Student: The site centres on a helical glutamine of the target, a calponin-homology (CH) domain-containing protein from Protostomia. I have a 94-residue minibinder for it.

Target: MNAFKQMDKSANPAGAKGAPKMTRSPSAIKQMLLEWTKAMTSEYENVEVTNFSSSWNNGMAFCALIHHFYPDSFDFSKLDPKQRRANFNLAFDKAEELADIAPLLDVEDMVKMKNPDWKCVFTYVQSFYRKLRDHERNKAAPAKLPPTAEQ

Starting binder: SPDEELLYDIFAKDADFTMYILAAAFEAADDDTDDVLVYEVSVEVDGVKYHARVTKEDGEITLDLYDEDGEELATLPYEQVLRTIIRVLKASNQ

Co-folded model of the target and the binder:
Amino acid sequence: MNAFKQMDKSANPAGAKGAPKMTRSPSAIKQMLLEWTKAMTSEYENVEVTNFSSSWNNGMAFCALIHHFYPDSFDFSKLDPKQRRANFNLAFDKAEELADIAPLLDVEDMVKMKNPDWKCVFTYVQSFYRKLRDHERNKAAPAKLPPTAEQ
Amino acid sequence: SPDEELLYDIFAKDADFTMYILAAAFEAADDDTDDVLVYEVSVEVDGVKYHARVTKEDGEITLDLYDEDGEELATLPYEQVLRTIIRVLKASNQ
Repeated sequence: MNAFKQMDKSANPAGAKGAPKMTRSPSAIKQMLLEWTKAMTSEYENVEVTNFSSSWNNGMAFCALIHHFYPDSFDFSKLDPKQRRANFNLAFDKAEELADIAPLLDVEDMVKMKNPDWKCVFTYVQSFYRKLRDHERNKAAPAKLPPTAEQ
Repeated sequence: SPDEELLYDIFAKDADFTMYILAAAFEAADDDTDDVLVYEVSVEVDGVKYHARVTKEDGEITLDLYDEDGEELATLPYEQVLRTIIRVLKASNQ
């Protein structure tokens, strides 16, 4: 029975270049996504992304990540790193509202943990990348001040 | 859904398969071409062999699971794949 191999061949009927391309190791993929989040949050004061666990434990990194793409959707300067529940709620709600990112993490689970499971954060942040990689701001870091303040 | 619960069981029992699917989904999401992408892997759980396929086509990413005879057992879109994997990870963090 070779139905699986037949399905493989039929999965590329239009002459597509869809042959499997898993050329990157899981650790390389993790590092690529980490570097992307660093770049997208590089201009945010009090946000330093160095991992997928402790860097995300107060919700500020999630807020910075979504705010980078939608800078007029809320005032980042008014956020308090100690208000963890509020920060998670804001970020997850805005990610869903603005980017159609499913809220894969439960705010109460995040608040209960000192540091989240890195695999859970990595999985959720992957969906940010999928939805936002083609966004016009993917290739630019925001100014530290709103553009109107510099005019 | 029955599809999500079958995949949950497989993900919970084979961490290497789980990481492969997560990586394939990322590679599909990272692709900026109009090409159809197909990633395939086989897994055996409790003596049962499955074939899995992650496909990107027309901007949509899906996971399909098949038995040895090629019959489709489950299909999940990208968001449900990620949701299911997170459910597995949460359960293992007791």

Tutor: That is target Gln126, which the binder's second and third helices both contact. Every structure and outcome here is a computed prediction, not a measurement. Each change is made to the baseline, the best binder so far.

Student: Judge p.Ala23Leu: does predicted binding drop?

Tutor: No, it climbs. In helix 2, alanine reaches only target Met22, while leucine also reaches Pro26, Ile29 and Phe122, probably filling a hydrophobic hollow. This design becomes the baseline.

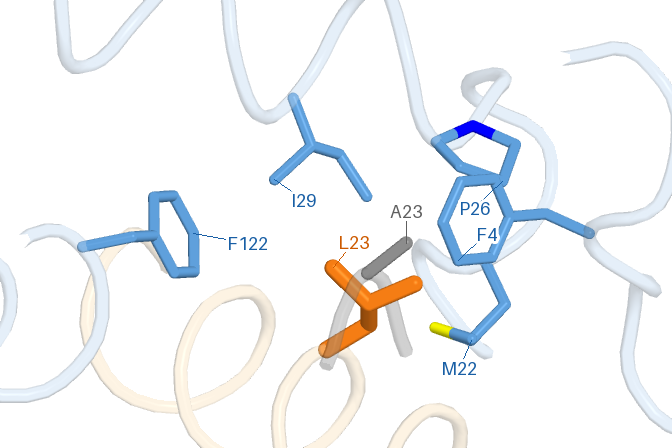
p.Ala23Leu near target Met22, Pro26, Ile29 and Phe122, with the old side chain gray, the new orange and the target's residues blue. Each close-up shows one of several predicted models, with close polar atoms joined by dashes; some don't hold up in repeat predictions, and the text doesn't count them.

Student: How does modelled binding shift, if at all, with p.Met19Gln?

Tutor: Downward. This helix 2 methionine rests against target Lys119, whereas glutamine only grazes Pro26. A polar amide probably suits the lysine's hydrocarbon stem less well.

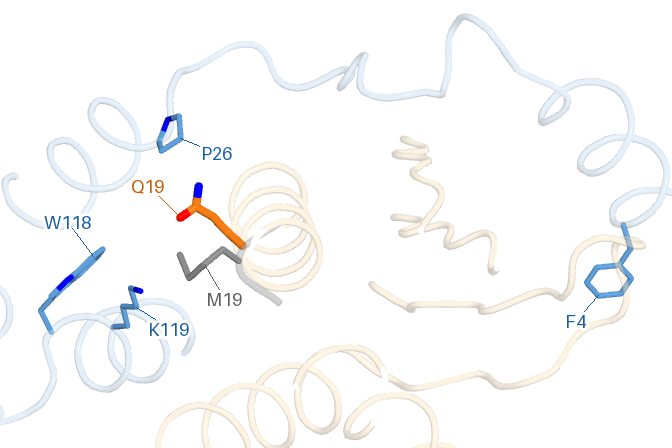
p.Met19Gln near target Pro26 and Lys119.

Student: Do p.Asp30Thr and p.Gly59Glu improve complementarity?

Tutor: No, predicted binding worsens. Asp30 forms salt bridges with target Arg24 and Arg133 and hydrogen-bonds to Tyr129; threonine merely lies against Met32 and Tyr129. Glu59, in a loop, pairs with Arg133, perhaps too little compensation, though neither change is isolated.

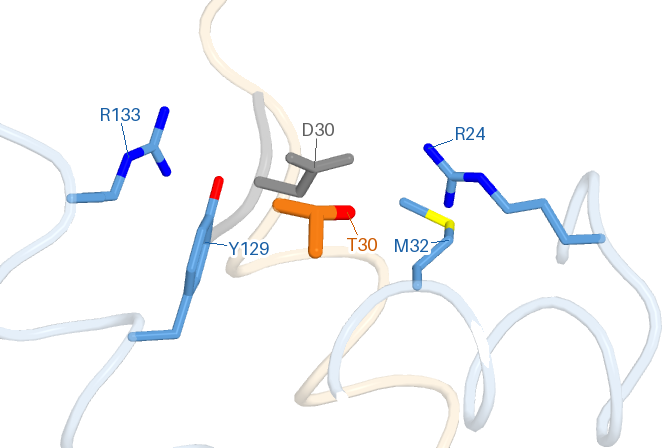
p.Asp30Thr near target Arg24, Tyr129 and Arg133.

Student: Is the target expected to be bound less tightly after p.Glu40Ala and p.His51Thr?

Tutor: No, more tightly. Both sit on strands. Position 40 goes from skimming target Ala11, Asn12 and Pro13 to skimming Gln6, and position 51 has no lasting contact either way. The pose moves, but the contacts don't explain the gain. Both changes join the baseline.

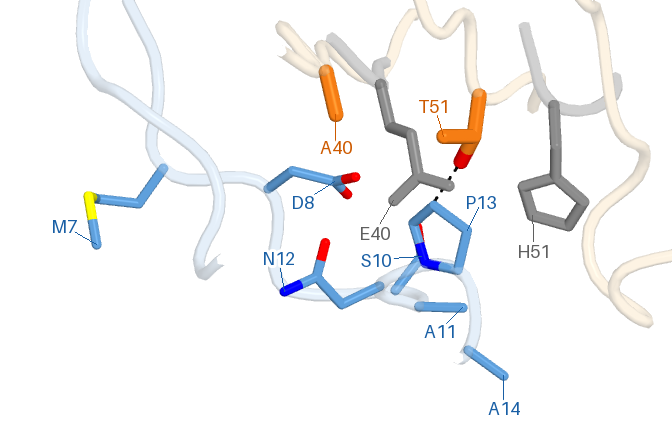
p.Glu40Ala and p.His51Thr near target Ala11, Asn12 and Pro13.

Student: Quick check on p.Ala29Leu: gain, loss or wash?

Tutor: A predicted loss. Like alanine, this helix 2 leucine touches target Arg130, and it adds Gln126 and Tyr129. But binder Gly59 and Ile61 lose their hold on Arg130, suggesting crowding.

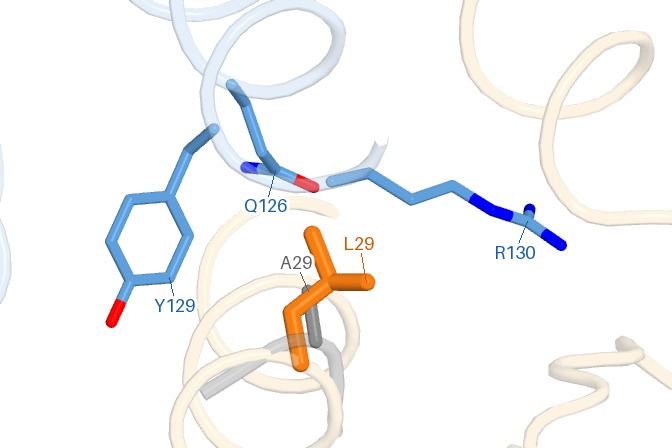
p.Ala29Leu near target Gln126, Tyr129 and Arg130.

Student: Judge p.Phe26Ala together with p.Ala29Leu: does modelled binding drop?

Tutor: No, it holds about steady. Shrinking Phe26 gives up target Ile29, Met32, Leu33 and Tyr129, while Leu29 again reaches Gln126 and Tyr129. Since Leu29 alone fares worse, removing the neighbouring ring may give it room as the pose adjusts. The baseline stays.

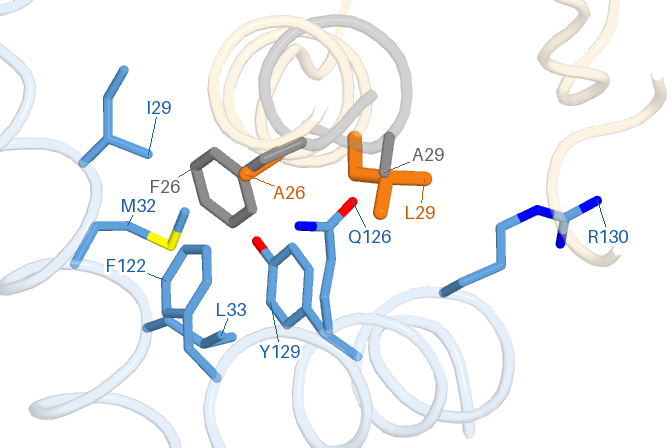
p.Phe26Ala and p.Ala29Leu near target Ile29, Leu33, Gln126 and Tyr129.

Student: Which way, if any, does predicted binding shift with p.Glu27Tyr and p.Arg83Met?

Tutor: Downward. In helix 2, tyrosine trades a salt bridge with target Arg24 for a hydrogen bond to its backbone. In helix 3, methionine keeps arginine's contact with target Leu104. The lost charge pair is a plausible cause, but the pose also moves.

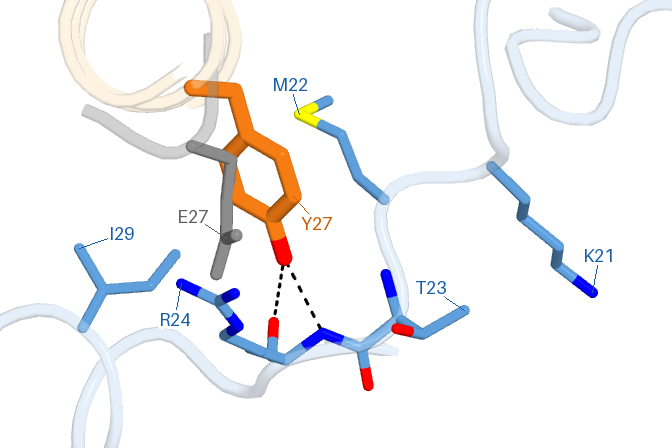
p.Glu27Tyr near target Met22, Arg24 and Ile29.

Student: Does p.Tyr78Phe improve the fit?

Tutor: No, predicted binding worsens sharply. This helix 3 tyrosine hydrogen-bonds to the side chain and backbone of target Gln126. Phenylalanine still touches Gln126 and Arg130 but loses those bonds and the Ser127 contact. Only the hydroxyl is removed, so it appears to be an anchor.

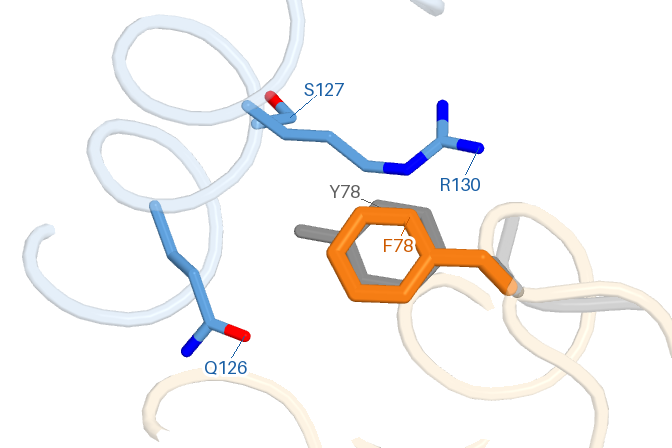
p.Tyr78Phe near target Gln126, Ser127 and Arg130.

Student: Is the modelled grip looser after p.Phe17Leu and p.Ile86Met?

Tutor: No, about equally tight. Position 17 in helix 2 loses only a faint touch on target Phe4. In helix 3, methionine covers the same target residues as isoleucine: Leu104, Leu105, Cys120 and Thr123. Either hydrophobic shape seems acceptable, and the baseline stands.

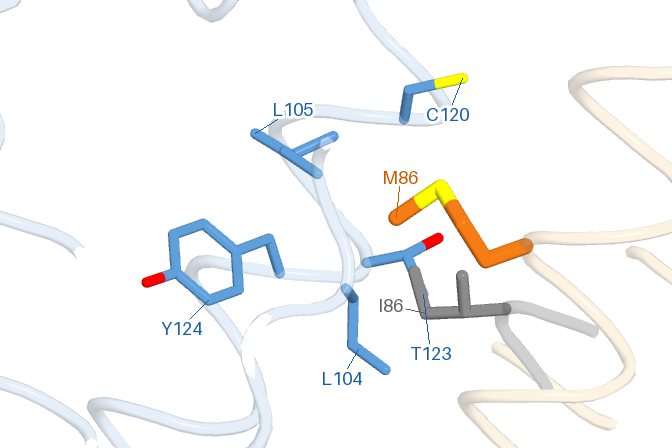
p.Ile86Met near target Leu104, Leu105, Cys120 and Thr123.

Student: And p.Val43Leu with p.Leu82Arg: gain, loss or wash?

Tutor: A large predicted loss, with no reliable placement of the binder and so no new contacts to read. Val43, on a strand, has no stable target contact, but Leu82 in helix 3 nestles against target Leu104 and Thr123. Burying a charge there is the likelier culprit.

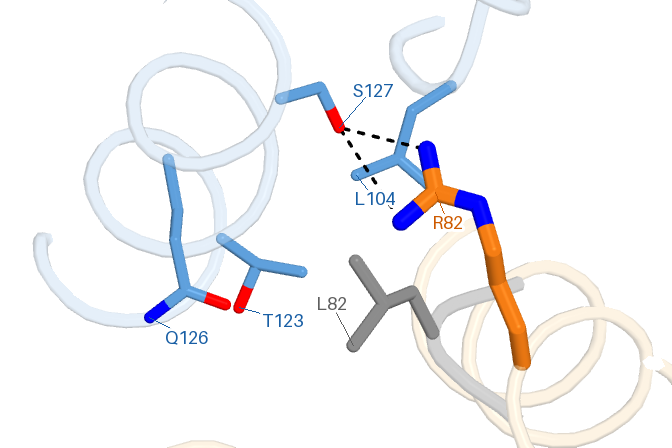
p.Leu82Arg near target Leu104 and Thr123.

Student: Judge p.Phe26Leu with p.Val36Ala: does predicted binding drop?

Tutor: No, it holds roughly steady. Leucine keeps the ring's target partners, including Ile29, Met32 and Leu33, and adds Phe122, so aromaticity seems optional. Loop position 36 only brushes the target, at Lys17 before and Ala11 after. Neither change is kept.

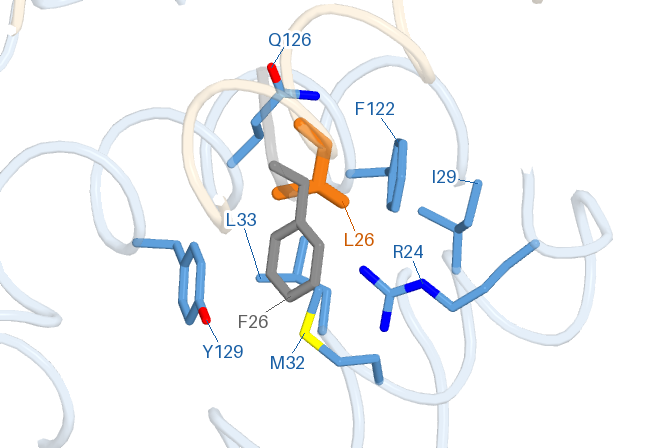
p.Phe26Leu near target Ile29, Met32, Leu33 and Phe122.

Student: Does computed binding shift with p.Ala25Val?

Tutor: Not appreciably, so the baseline stays. Either helix 2 side chain just grazes target Gln126. Binder Tyr78 loses its bond to the Gln126 backbone, hinting that its bond to the side chain may suffice.

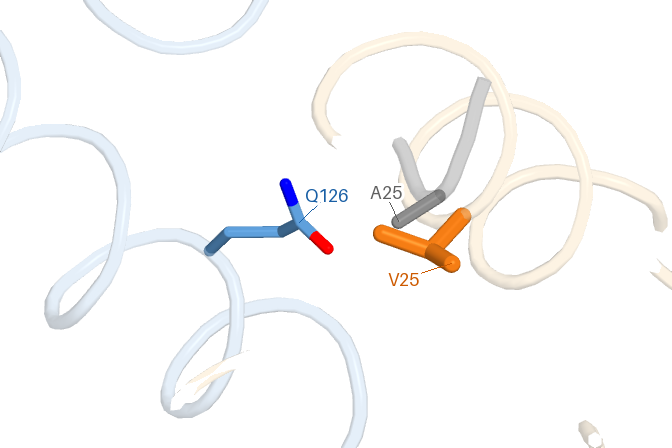
p.Ala25Val near target Gln126.

Student: Do p.Gly59Tyr and p.Leu82Gln improve complementarity?

Tutor: No, predicted binding worsens greatly. Tyrosine loses glycine's backbone hydrogen bond to target Arg130. Gln82 keeps leucine's contacts and adds hydrogen bonds to target Ser127 and the Thr123 backbone. As with arginine, polarity may be costly here, but the loop change could also be responsible.

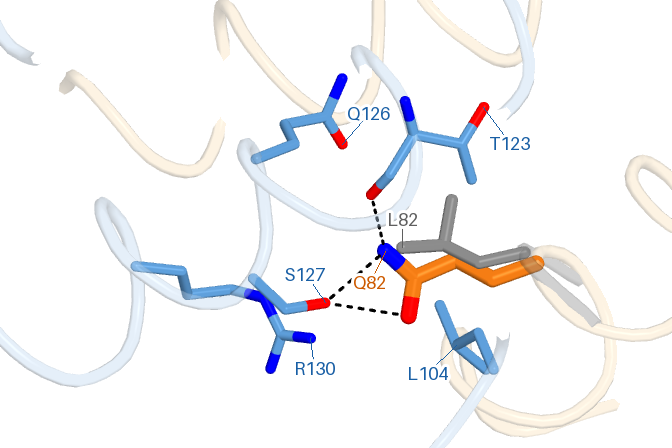
p.Leu82Gln near target Leu104, Thr123 and Ser127.

Student: Is the target predicted to be held less tightly after p.Ser42Asp?

Tutor: No, about equally. Neither residue at this strand position makes lasting contact, so the charge probably has little to act on. The baseline is unchanged.

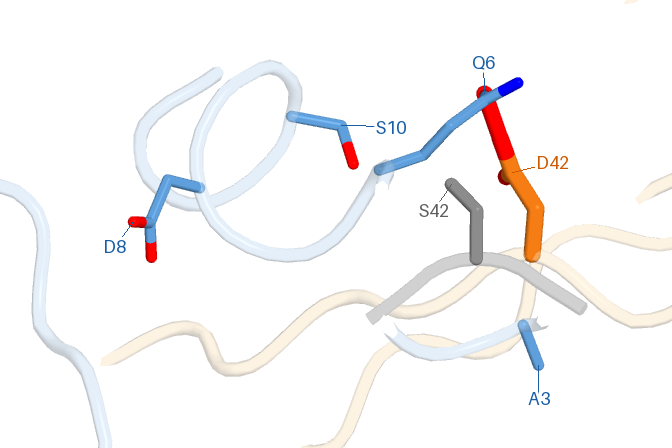
p.Ser42Asp with target Gln6, Asp8 and Ser10.

Student: Quick check on p.Val38Ile: gain, loss or wash?

Tutor: A predicted wash, so it isn't kept. On the same strand, valine skims target Pro13, Ala16, Ala19 and Pro20; isoleucine, in a shifted pose, skims Lys9. Such light contacts probably contribute little.

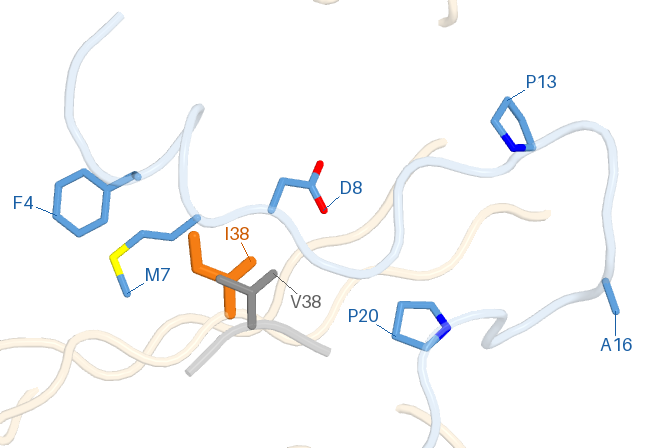
p.Val38Ile near target Pro13, Ala16 and Pro20.

Student: Judge p.Ala29Met with p.Ile85Ala: does modelled binding drop?

Tutor: Yes, steeply. Methionine, like leucine, extends to target Gln126 and Tyr129, while position 85 in helix 3 loses a light touch on Thr123. The pose moves, and binder Leu22 leaves target Phe122 and Thr123. Crowding at 29 or lost support from Ile85 could each contribute.

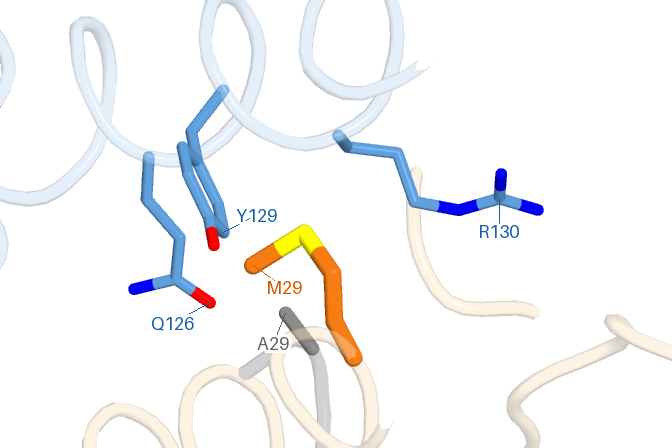
p.Ala29Met near target Gln126, Tyr129 and Arg130.

Student: How does predicted binding shift, if at all, with p.Leu23Tyr and p.Ala29Trp?

Tutor: Far downward. Tyrosine keeps leucine's contacts and adds target Phe122, while tryptophan reaches nothing beyond alanine's partners. The pose shifts, parting binder Ile61 from target Arg130 and breaking Phe26's backbone bond to Gln126. Excess bulk is plausible at either position.

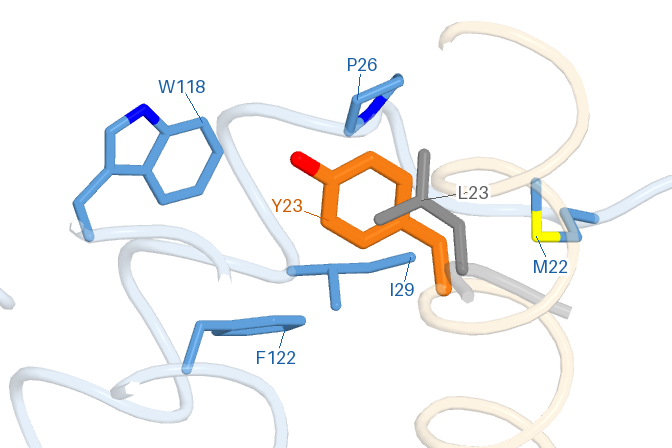
p.Leu23Tyr near target Met22, Pro26, Ile29 and Phe122.

Student: Which design is best overall?

Tutor: The one carrying p.Ala23Leu, p.Glu40Ala and p.His51Thr. It is predicted to bind far better than the start, with a confidently modelled interface.

Its sequence: SPDEELLYDIFAKDADFTMYILLAAFEAADDDTDDVLVYAVSVEVDGVKYTARVTKEDGEITLDLYDEDGEELATLPYEQVLRTIIRVLKASNQ

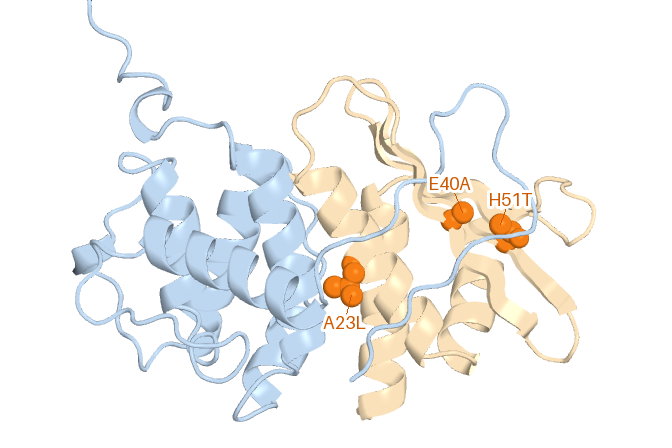
The whole final complex, with the target pale blue, the binder pale orange and side chains differing from the start as orange spheres.

Student: So what does this target want from a binder?

Tutor: The predictions favor an interface carried by helices 2 and 3, combining hydrophobic contact with well-placed polar groups. The clearest evidence is for binder Tyr78, whose hydroxyl meets target Gln126, and Leu23, which fits against target Met22, Pro26 and Ile29. Binder position 19 prefers methionine to glutamine, while 26 and 86 accept alternative hydrophobic side chains.

Paired changes suggest, less firmly, keeping binder Leu82 against target Leu104 and Thr123, Gly59 beside target Arg130, and acids at 27 and 30 facing target Arg24. Ala40 and Thr51 help as a pair, for unclear reasons.

Avoid removing the Tyr78 hydroxyl, making position 82 polar or charged, and enlarging position 29 while Phe26 is present. Added contacts alone don't improve predicted binding, particularly when they displace existing ones.